# Minibinder mutations against immunoreactive mannoprotein MP88

The binder covers a surface of immunoreactive mannoprotein MP88 where helical turns, loops and strands meet, mixing aromatic and aliphatic side chains with acidic ones.

Target sequence: MISATYLVLFLSLATPAVKAQQTGFPPGVIATGPEGPTNPPRPTLGTPINQTSMARLVTVNSVDDFCLFAPPNLEEIGDSETYEVAWCTKPRNNARVIPDGTLTGVTFLRTDFYVQVIGFGNFTKLNIPQGDYGGELDPHGQYGDGNPIGGNVTSNITGSDQNFAEWMLYIDYNQFCMRVCTNANSTYSAADMCWHELDEMGCEFVMPADYNVNGTLSHVSFVNPKEKEIN

The starting design is a 79-residue minibinder that faces this surface with two helices.

Starting sequence: MEYEEFILYEDDDVTVYMRYYPDGDTYELFYKTKDGNIFPASSFNEFFKYLLANMSYEDVFKVQFSLGKIIRDIKKRKR

Computed backbone of the complex, before any changes:
Amino acid sequence: MISATYLVLFLSLATPAVKAQQTGFPPGVIATGPEGPTNPPRPTLGTPINQTSMARLVTVNSVDDFCLFAPPNLEEIGDSETYEVAWCTKPRNNARVIPDGTLTGVTFLRTDFYVQVIGFGNFTKLNIPQGDYGGELDPHGQYGDGNPIGGNVTSNITGSDQNFAEWMLYIDYNQFCMRVCTNANSTYSAADMCWHELDEMGCEFVMPADYNVNGTLSHVSFVNPKEKEIN
Amino acid sequence: MEYEEFILYEDDDVTVYMRYYPDGDTYELFYKTKDGNIFPASSFNEFFKYLLANMSYEDVFKVQFSLGKIIRDIKKRKR
């Protein structure tokens, strides 16, 4: 539910005790990038949703609180990777909002080492052409500057908002899978757990999960690697 | 029909493995219990869904990582 008009009223009449603007991001978040503001300040309550935002700050917290990278205008993923923008399930990050009805199935998974969200839908509503076989977005990119450039991924899964260096998103016109690698162990680094070099194998290989969730917007969670919980 | 088998993961209870058929460049994926019951799968989704129902997520990751290395090595043999 988005209220587009009420911020203007509050700004003109706000008391000094009601600060209009959040200025900070979690530590390590880049506020700007080469192609303009990529991590704008957190908007104040009542700020209208800007569906033309160029913000590139993604958050992944839960089955109903996450963002995706997708093109700012109708364009194939392979042609827009360096400048894709954030689209979120609810207003946050001064990002665009995923239109109602876009998602038709979503599952969220948490482990000690990463969080993962996969889903299905009509992503032509995110400016991805019908039939686009998609592509992968990650913090490394063609030139080492990330795809998208200036893109950042945060999560509160560890108890506070944090930026994470290793993540990956594969997205096409009707499916996505995204993983944020939050930890490492003695055998596998965060980069190993977000192993982007095998992205050609597709979501089902790269990000194992139960992909038979189309039609269900339910939460799936593995809080402990020794215990499984599937919705 | 020639094939090569690769162990992807093994502990006291289960063996997870792949059969690779060079002639058709195809794979079969298997989960085998210590009792000798074998559960084949014909797609990654079917395979990993079965593993997630029967293994810890950390152990499923070990299978994924092992399988990725083997597939990469097989592709190198062809070139």
């Amino acid at each position: 539910m988005i209220s587009a008009t009420y911020l203007v009223l509050f700004l003109s009449l706000a008391t000094p005790a009601v600060k209009a603007q959040q200025t900070g991001f979690p530590p390590g978040v880049i506020a700007t990038g080469p192609e303009g503001p990529t991590n704008p300040p957190r908007p104040t309550l009542g700020t209208p949703i800007n569906q033309t935002s160029m913000a590139r700050l993604v958050t992944v917290n839960s089955v109903d609180d996450f963002c995706l990278f997708a093109p700012p205008n109708l364009e194939e993923i392979g042609d827009s990777e360096t400048y894709e923008v954030a689209w979120c399930t609810k207003p946050r990050n001064n990002a665009r909002v995923i239109p109602d009805g876009t998602l038709t199935g979503v599952t969220f998974l948490r482990t000690d080492f990463y969080v993962q969200v996969i889903g299905f839908g009509n992503f032509t509503k995110l400016n991805i052409p019908q039939g686009d076989y998609g592509g992968e977005l990650d913090p490394h990119g063609q030139y080492g500057d990330g795809n998208p450039i200036g893109g950042n991924v945060t999560s509160n899964i560890t108890g506070s908002d944090q930026n994470f260096a290793e993540w990956m998103l594969y997205i096409d016109y009707n499916q996505f899978c995204m993983r944020v690698c939050t930890n490492a162990n003695s055998t596998y680094s965060a980069a190993d757990m977000c192993w982007h070099e095998l992205d050609e194998m597709g979501c089902e290989f790269v990000m194992p999960a139960d992909y038979n969730v189309n039609g269900t917007l339910s939460h799936v969670s593995f809080v402990n690697p020794k215990e499984k919980e599937i919705n | 029909m020639e094939y090569e088998e690769f162990i992807l993961y093994e502990d006291d209870d289960v063996t997870v493995y792949m059969r690779y058929y060079p002639d058709g460049d195809t794979y079969e994926l298997f989960y085998k219990t210590k009792d000798g019951n074998i559960f084949p799968a014909s797609s990654f989704n079917e395979f990993f869904k079965y593993l997630l129902a029967n293994m810890s997520y950390e152990d499923v990751f070990k299978v994924q990582f092992s399988l990725g290395k083997i597939i990469r090595d097989i592709k190198k043999r062809k070139r």

Every structure and outcome here reflects how a prediction model sees the interface, and none was measured in a lab. Each mutant is made from and compared with the reference, the best design so far.

1. F44→P/F65→Y ranks lower than the starting design. In helix 1, F44 lies against target M201, E204 and F205, whereas proline reaches only F205. In helix 2, Y65 keeps target Y188 and W195 but loses D192. Reduced packing may be the cost, though neither mutation is tested alone.

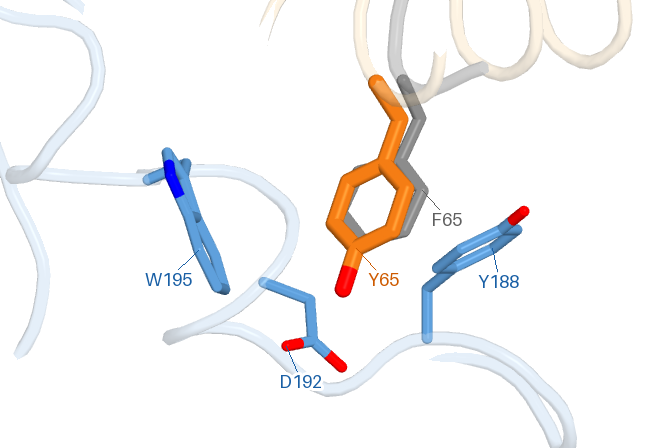
F65→Y beside target Y188, D192 and W195, with the old side chain gray, the new one orange and target residues blue. Only one of the repeated predictions is pictured each time, with dashes for its possible hydrogen bonds; the text goes by what most predictions agree on, which may be fewer bonds.

2. Y57→N/G68→R ranks about level with the reference and is not kept. Both sites are in helix 2. Asparagine retains target T111 but gives up L109. Arginine, where glycine hardly reached the target, packs against W195, F205 and V206 and hydrogen-bonds to the backbone of W195 and E197. A loss and a gain may cancel.

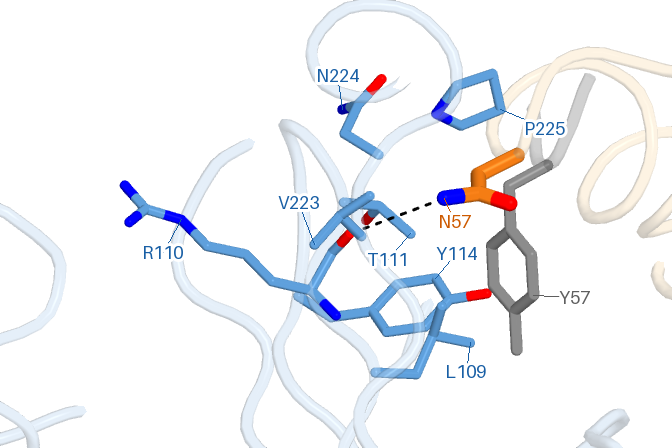
Y57→N near target L109, R110 and T111.

3. F44→S/N54→Y is a poorer predicted binder. The mutant cannot be placed reliably, so its contacts are unknown. Binder N54 has no consistent partner to lose, which suggests that stripping the F44 ring from target M201 and F205 is the more costly change.

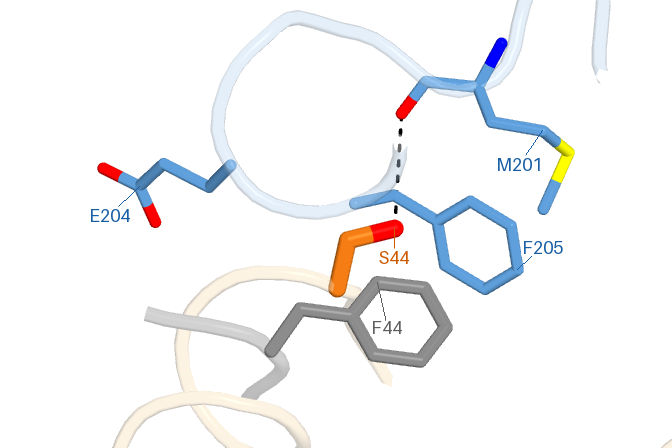
F44→S with target M201, E204 and F205.

4. F61→I/I71→V comes out behind in the prediction. Both mutations shrink hydrophobic side chains in helix 2. I61 keeps target Y188 and M193 but drops D192, while V71 still meets target M201. These small contact changes do not show which mutation is responsible.

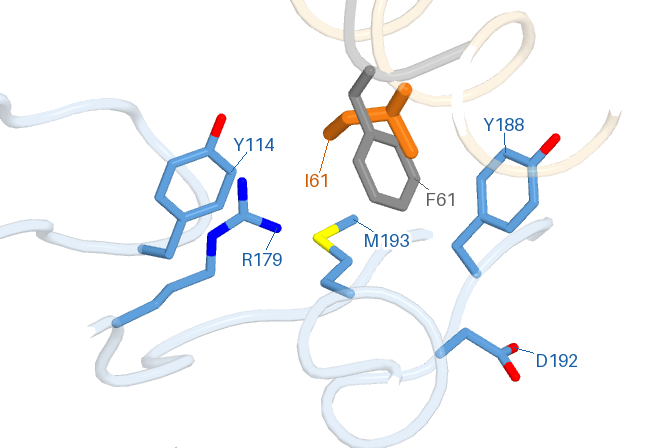
F61→I among target Y188, D192 and M193.

5. A53→E/G68→Q leaves the ranking essentially unchanged, and the reference stays. Binder position 53 has no lasting target contact before or after. Glutamine settles against target W195 and F205, but hydrogen bonds from binder N45, E58 and Q64 disappear, perhaps offsetting the added packing.

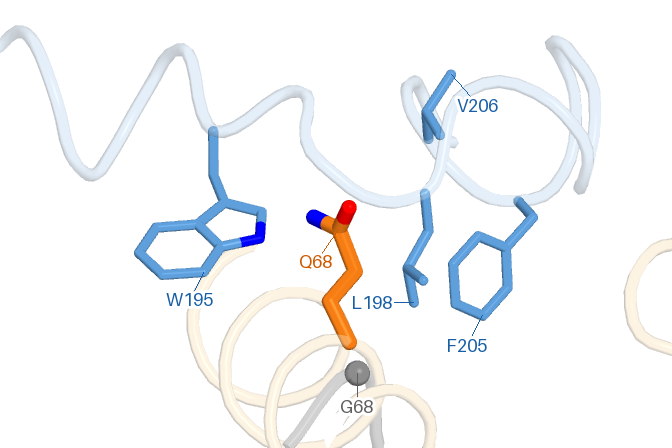
G68→Q beside target W195, L198 and F205.

6. N45→L/F61→K ranks far lower, with no dependable placement on the target. Leucine cannot reproduce the side-chain hydrogen bonds from N45 to target N212 and the Y211 backbone. Lysine brings a charge where phenylalanine lay against target Y188, D192 and M193. Either change could account for the drop.

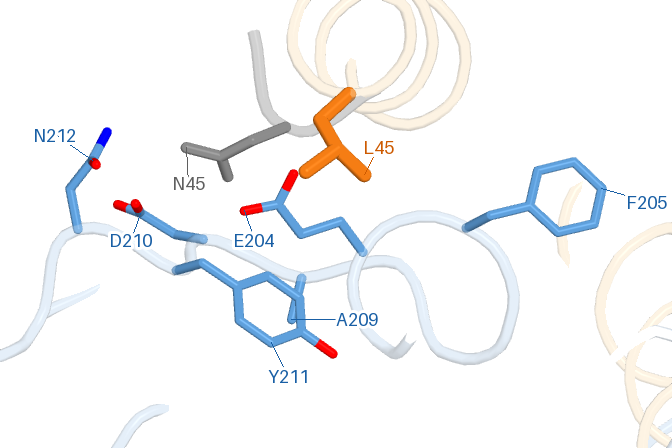
N45→L, overlaid on the reference pose, near target E204, Y211 and N212.

7. E58→N/F65→Y/G68→R is a better predicted binder and becomes the reference. N58 trades a hydrogen bond to target N185 for bonds to D112 and N224, and a neutral amide plausibly suits acidic D112 better than glutamate does. Y65 keeps the same neighbours as phenylalanine. R68 again lies against target W195 and F205 and bonds to the W195 and E197 backbone. The last two mutations appeared earlier without a gain, so N58 or the combination may matter most.

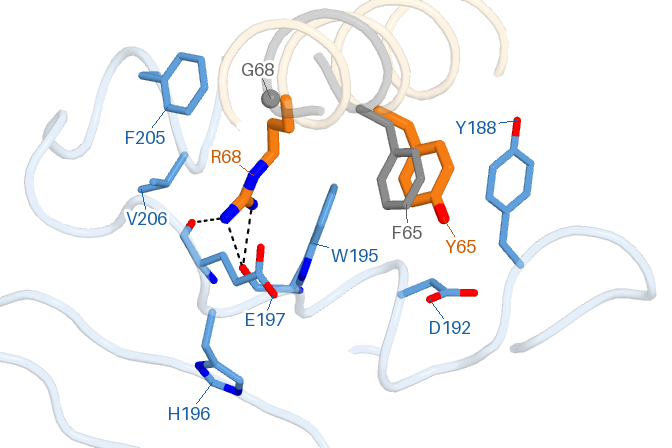
G68→R and F65→Y with target Y188, D192, W195, E197 and F205.

8. L67→I/I71→V is predicted to destabilize the complex. Position 67 holds target F205 either way. In this reference I71 spans target L198, M201 and F205, while the shorter valine only grazes M201. Together with mutant 4, this suggests that the hydrophobic patch needs the reach of isoleucine.

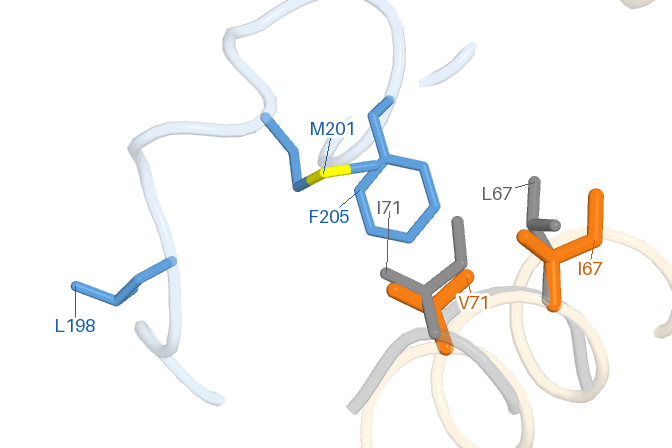
I71→V and L67→I facing target L198, M201 and F205.

9. K49→R/L52→Y/I71→E falls far behind in the prediction, and the binder shifts. R49 loses the lysine's contact with target D210, while Y52 keeps target L109 and A209. E71 all but leaves the patch formed by target L198, M201 and F205. A carboxylate is costly to bury there, making it a likely contributor.

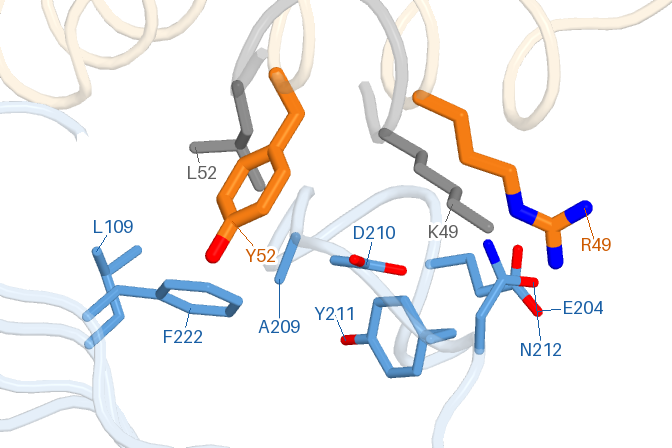
L52→Y and K49→R near target L109, A209, D210 and N212.

10. K49→N/Q64→Y is a much poorer predicted binder, and its position on the target is uncertain. Q64, in helix 2, rests on target P208 and hydrogen-bonds to R179 and the V206 backbone. A bulky ring probably fits that site badly, although the K49 contact with target D210 is also at stake.

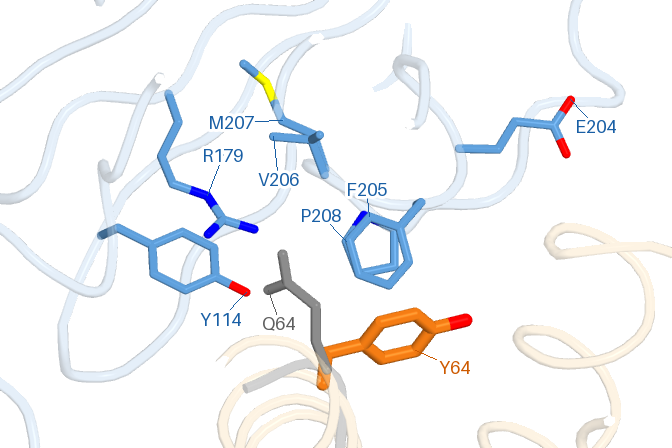
Q64→Y among target R179, V206 and P208.

11. With F48→K/Y57→N/N58→I, the design ranks far lower and yields no trustworthy complex. Lysine replaces a ring that covered target P208, asparagine shortens a side chain that reached target L109 and F222, and isoleucine removes the amide bonded to target D112 and N224. Y57→N was tolerated in mutant 2, so the other two are likelier causes.

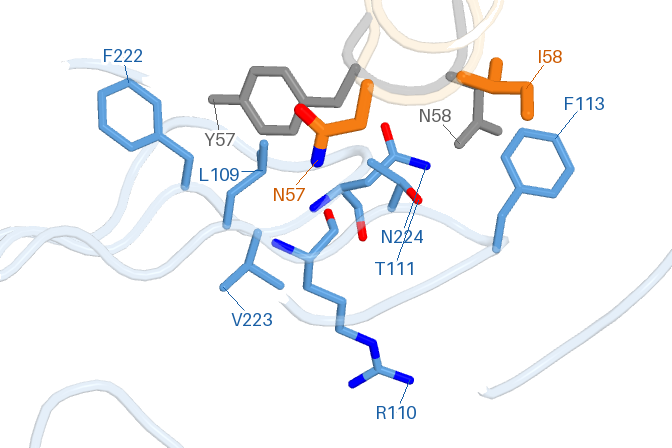
Y57→N and N58→I, overlaid on the reference pose, near target L109, F113 and N224.

12. F48→Y/F61→L/R72→H is predicted to destabilize the complex greatly. In the reference, F48 touches target P208, F61 sits among target F113, Y114, Y188 and M193, and R72 lies on target W195 while forming a salt bridge with E197. Histidine would probably weaken that pairing, but without a reliable mutant structure the cause stays open.

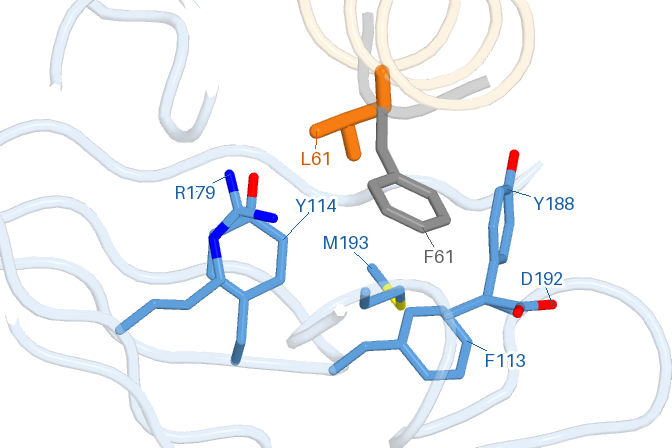
F61→L among target F113, Y114, Y188 and M193.

13. Q64→T/I71→K comes out far behind, and the prediction settles on no clear binding mode. Threonine is probably too short for the glutamine's hydrogen bonds to target R179 and V206. Lysine puts a charge where isoleucine covered target L198, M201 and F205, echoing mutant 9 with the opposite sign.

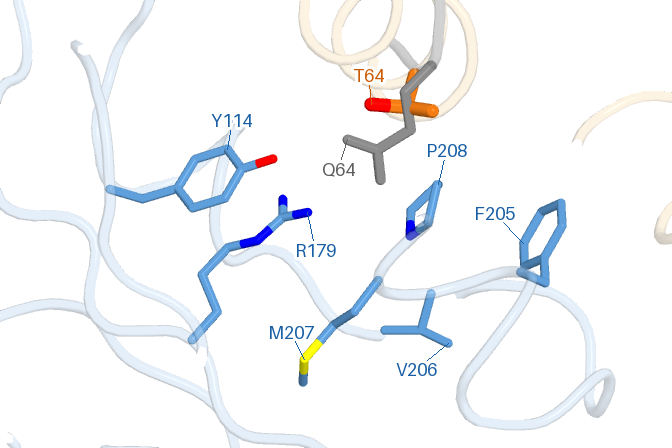
Q64→T near target R179, V206 and P208.

14. N45→R/L52→F ranks higher, and both helix 1 mutations are carried forward. Arginine preserves the hydrogen bonds to target N212 and the Y211 backbone and adds a salt bridge with E204. Phenylalanine keeps target L109 and A209 and extends to P208. Each adds an interaction while retaining the old ones, so both may contribute.

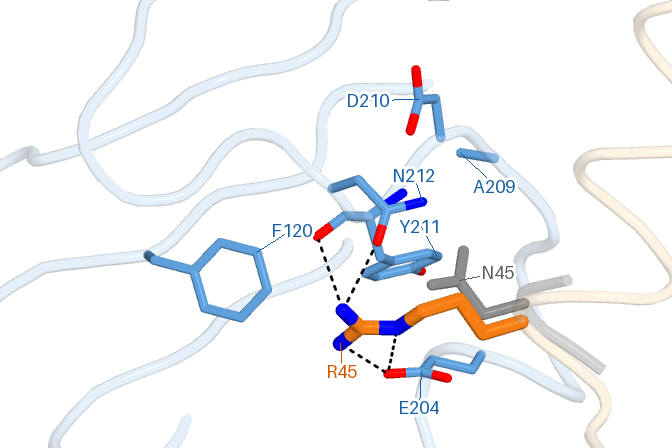
N45→R with target E204, Y211 and N212.

15. Y57→N/F61→A comes out ahead in the prediction and becomes the reference. N57 keeps target L109, gives up T111 and F222, and hydrogen-bonds to the R110 backbone. A61 keeps target Y114 and exchanges Y188 and M193 for F113. The binder shifts, bringing its K62 to target F113, Q64 to the F205 backbone and Y65 to M193. Removing both large rings may let helix 2 seat more favorably.

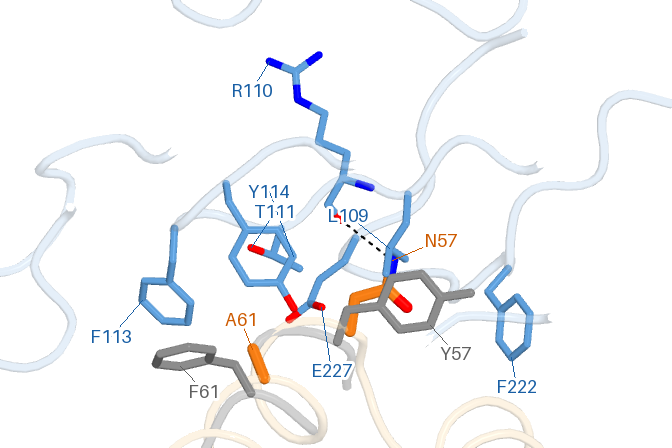
Y57→N and F61→A beside target L109, R110, F113 and Y114.

16. K49→V/K62→L makes no clear difference to the ranking and is not adopted. Valine meets target D210, where lysine only brushed N212, and L62 touches target F113 and Y188 just as lysine did. Although the binder moves, neither positive charge appears essential.

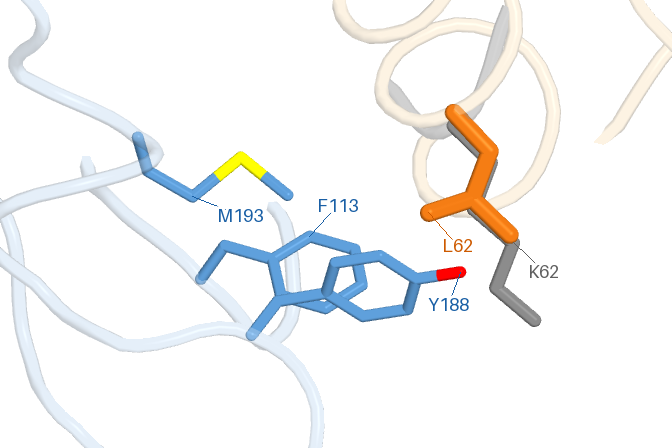
K62→L with target F113, Y188 and M193.

17. R45→L/Q64→R/L67→F is a far poorer predicted binder, with a shifted pose. L45 still touches target E204 and Y211 but loses the salt bridge and hydrogen bonds. R64 bonds to the target backbone yet sits near target R179, where like charges may repel. F67 keeps target F205, so the first two mutations are the more plausible causes.

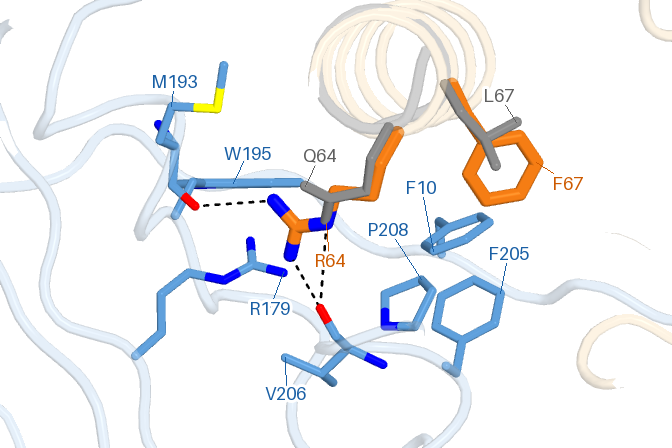
Q64→R and L67→F near target R179, F205 and V206, with the reference binder overlaid on the new pose.

The best design overall is mutant 15, which ranks far higher than the start and has a confidently predicted interface. It carries N45→R/L52→F/Y57→N/E58→N/F61→A/F65→Y/G68→R.

Final sequence: MEYEEFILYEDDDVTVYMRYYPDGDTYELFYKTKDGNIFPASSFREFFKYLFANMSNNDVAKVQYSLRKIIRDIKKRKR

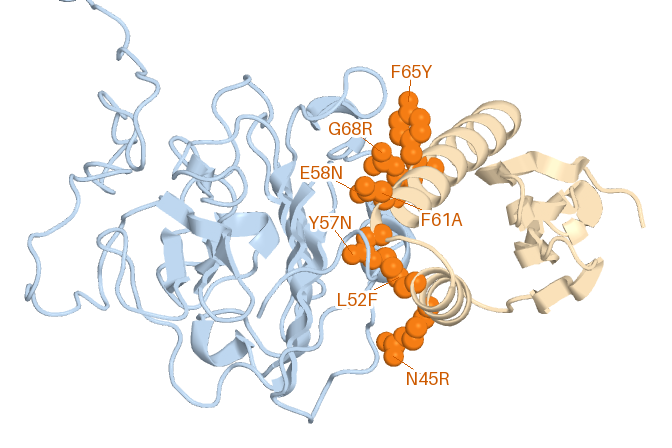
The final complex, with the target pale blue, the binder pale orange and side chains that differ from the start as orange spheres.

Because mutations always came in groups, the preferences of MP88 at single positions are inferences. On binder helix 1, the predictions favor phenylalanines at 44, 48 and 52 to cover target M201, F205, P208, A209 and L109. They also favor arginine at 45, which pairs with target E204 and hydrogen-bonds to the nearby loop.

On helix 2, they favor neutral amides at 57, 58 and 64 that bond to the target backbone, and alanine at 61 when paired with N57. Farther along, Y65 lies on target Y188, R68 and R72 meet target W195, and L67 and I71 cover the hydrophobic patch around target F205. Binder positions 49 and 62 appear more tolerant.

The predictions argue against removing the ring at binder position 44, putting leucine at 45, replacing Q64, or making 71 shorter or charged. Larger side chains are not always favored: a smaller one can be part of a better predicted fit when the helix makes new contacts around it.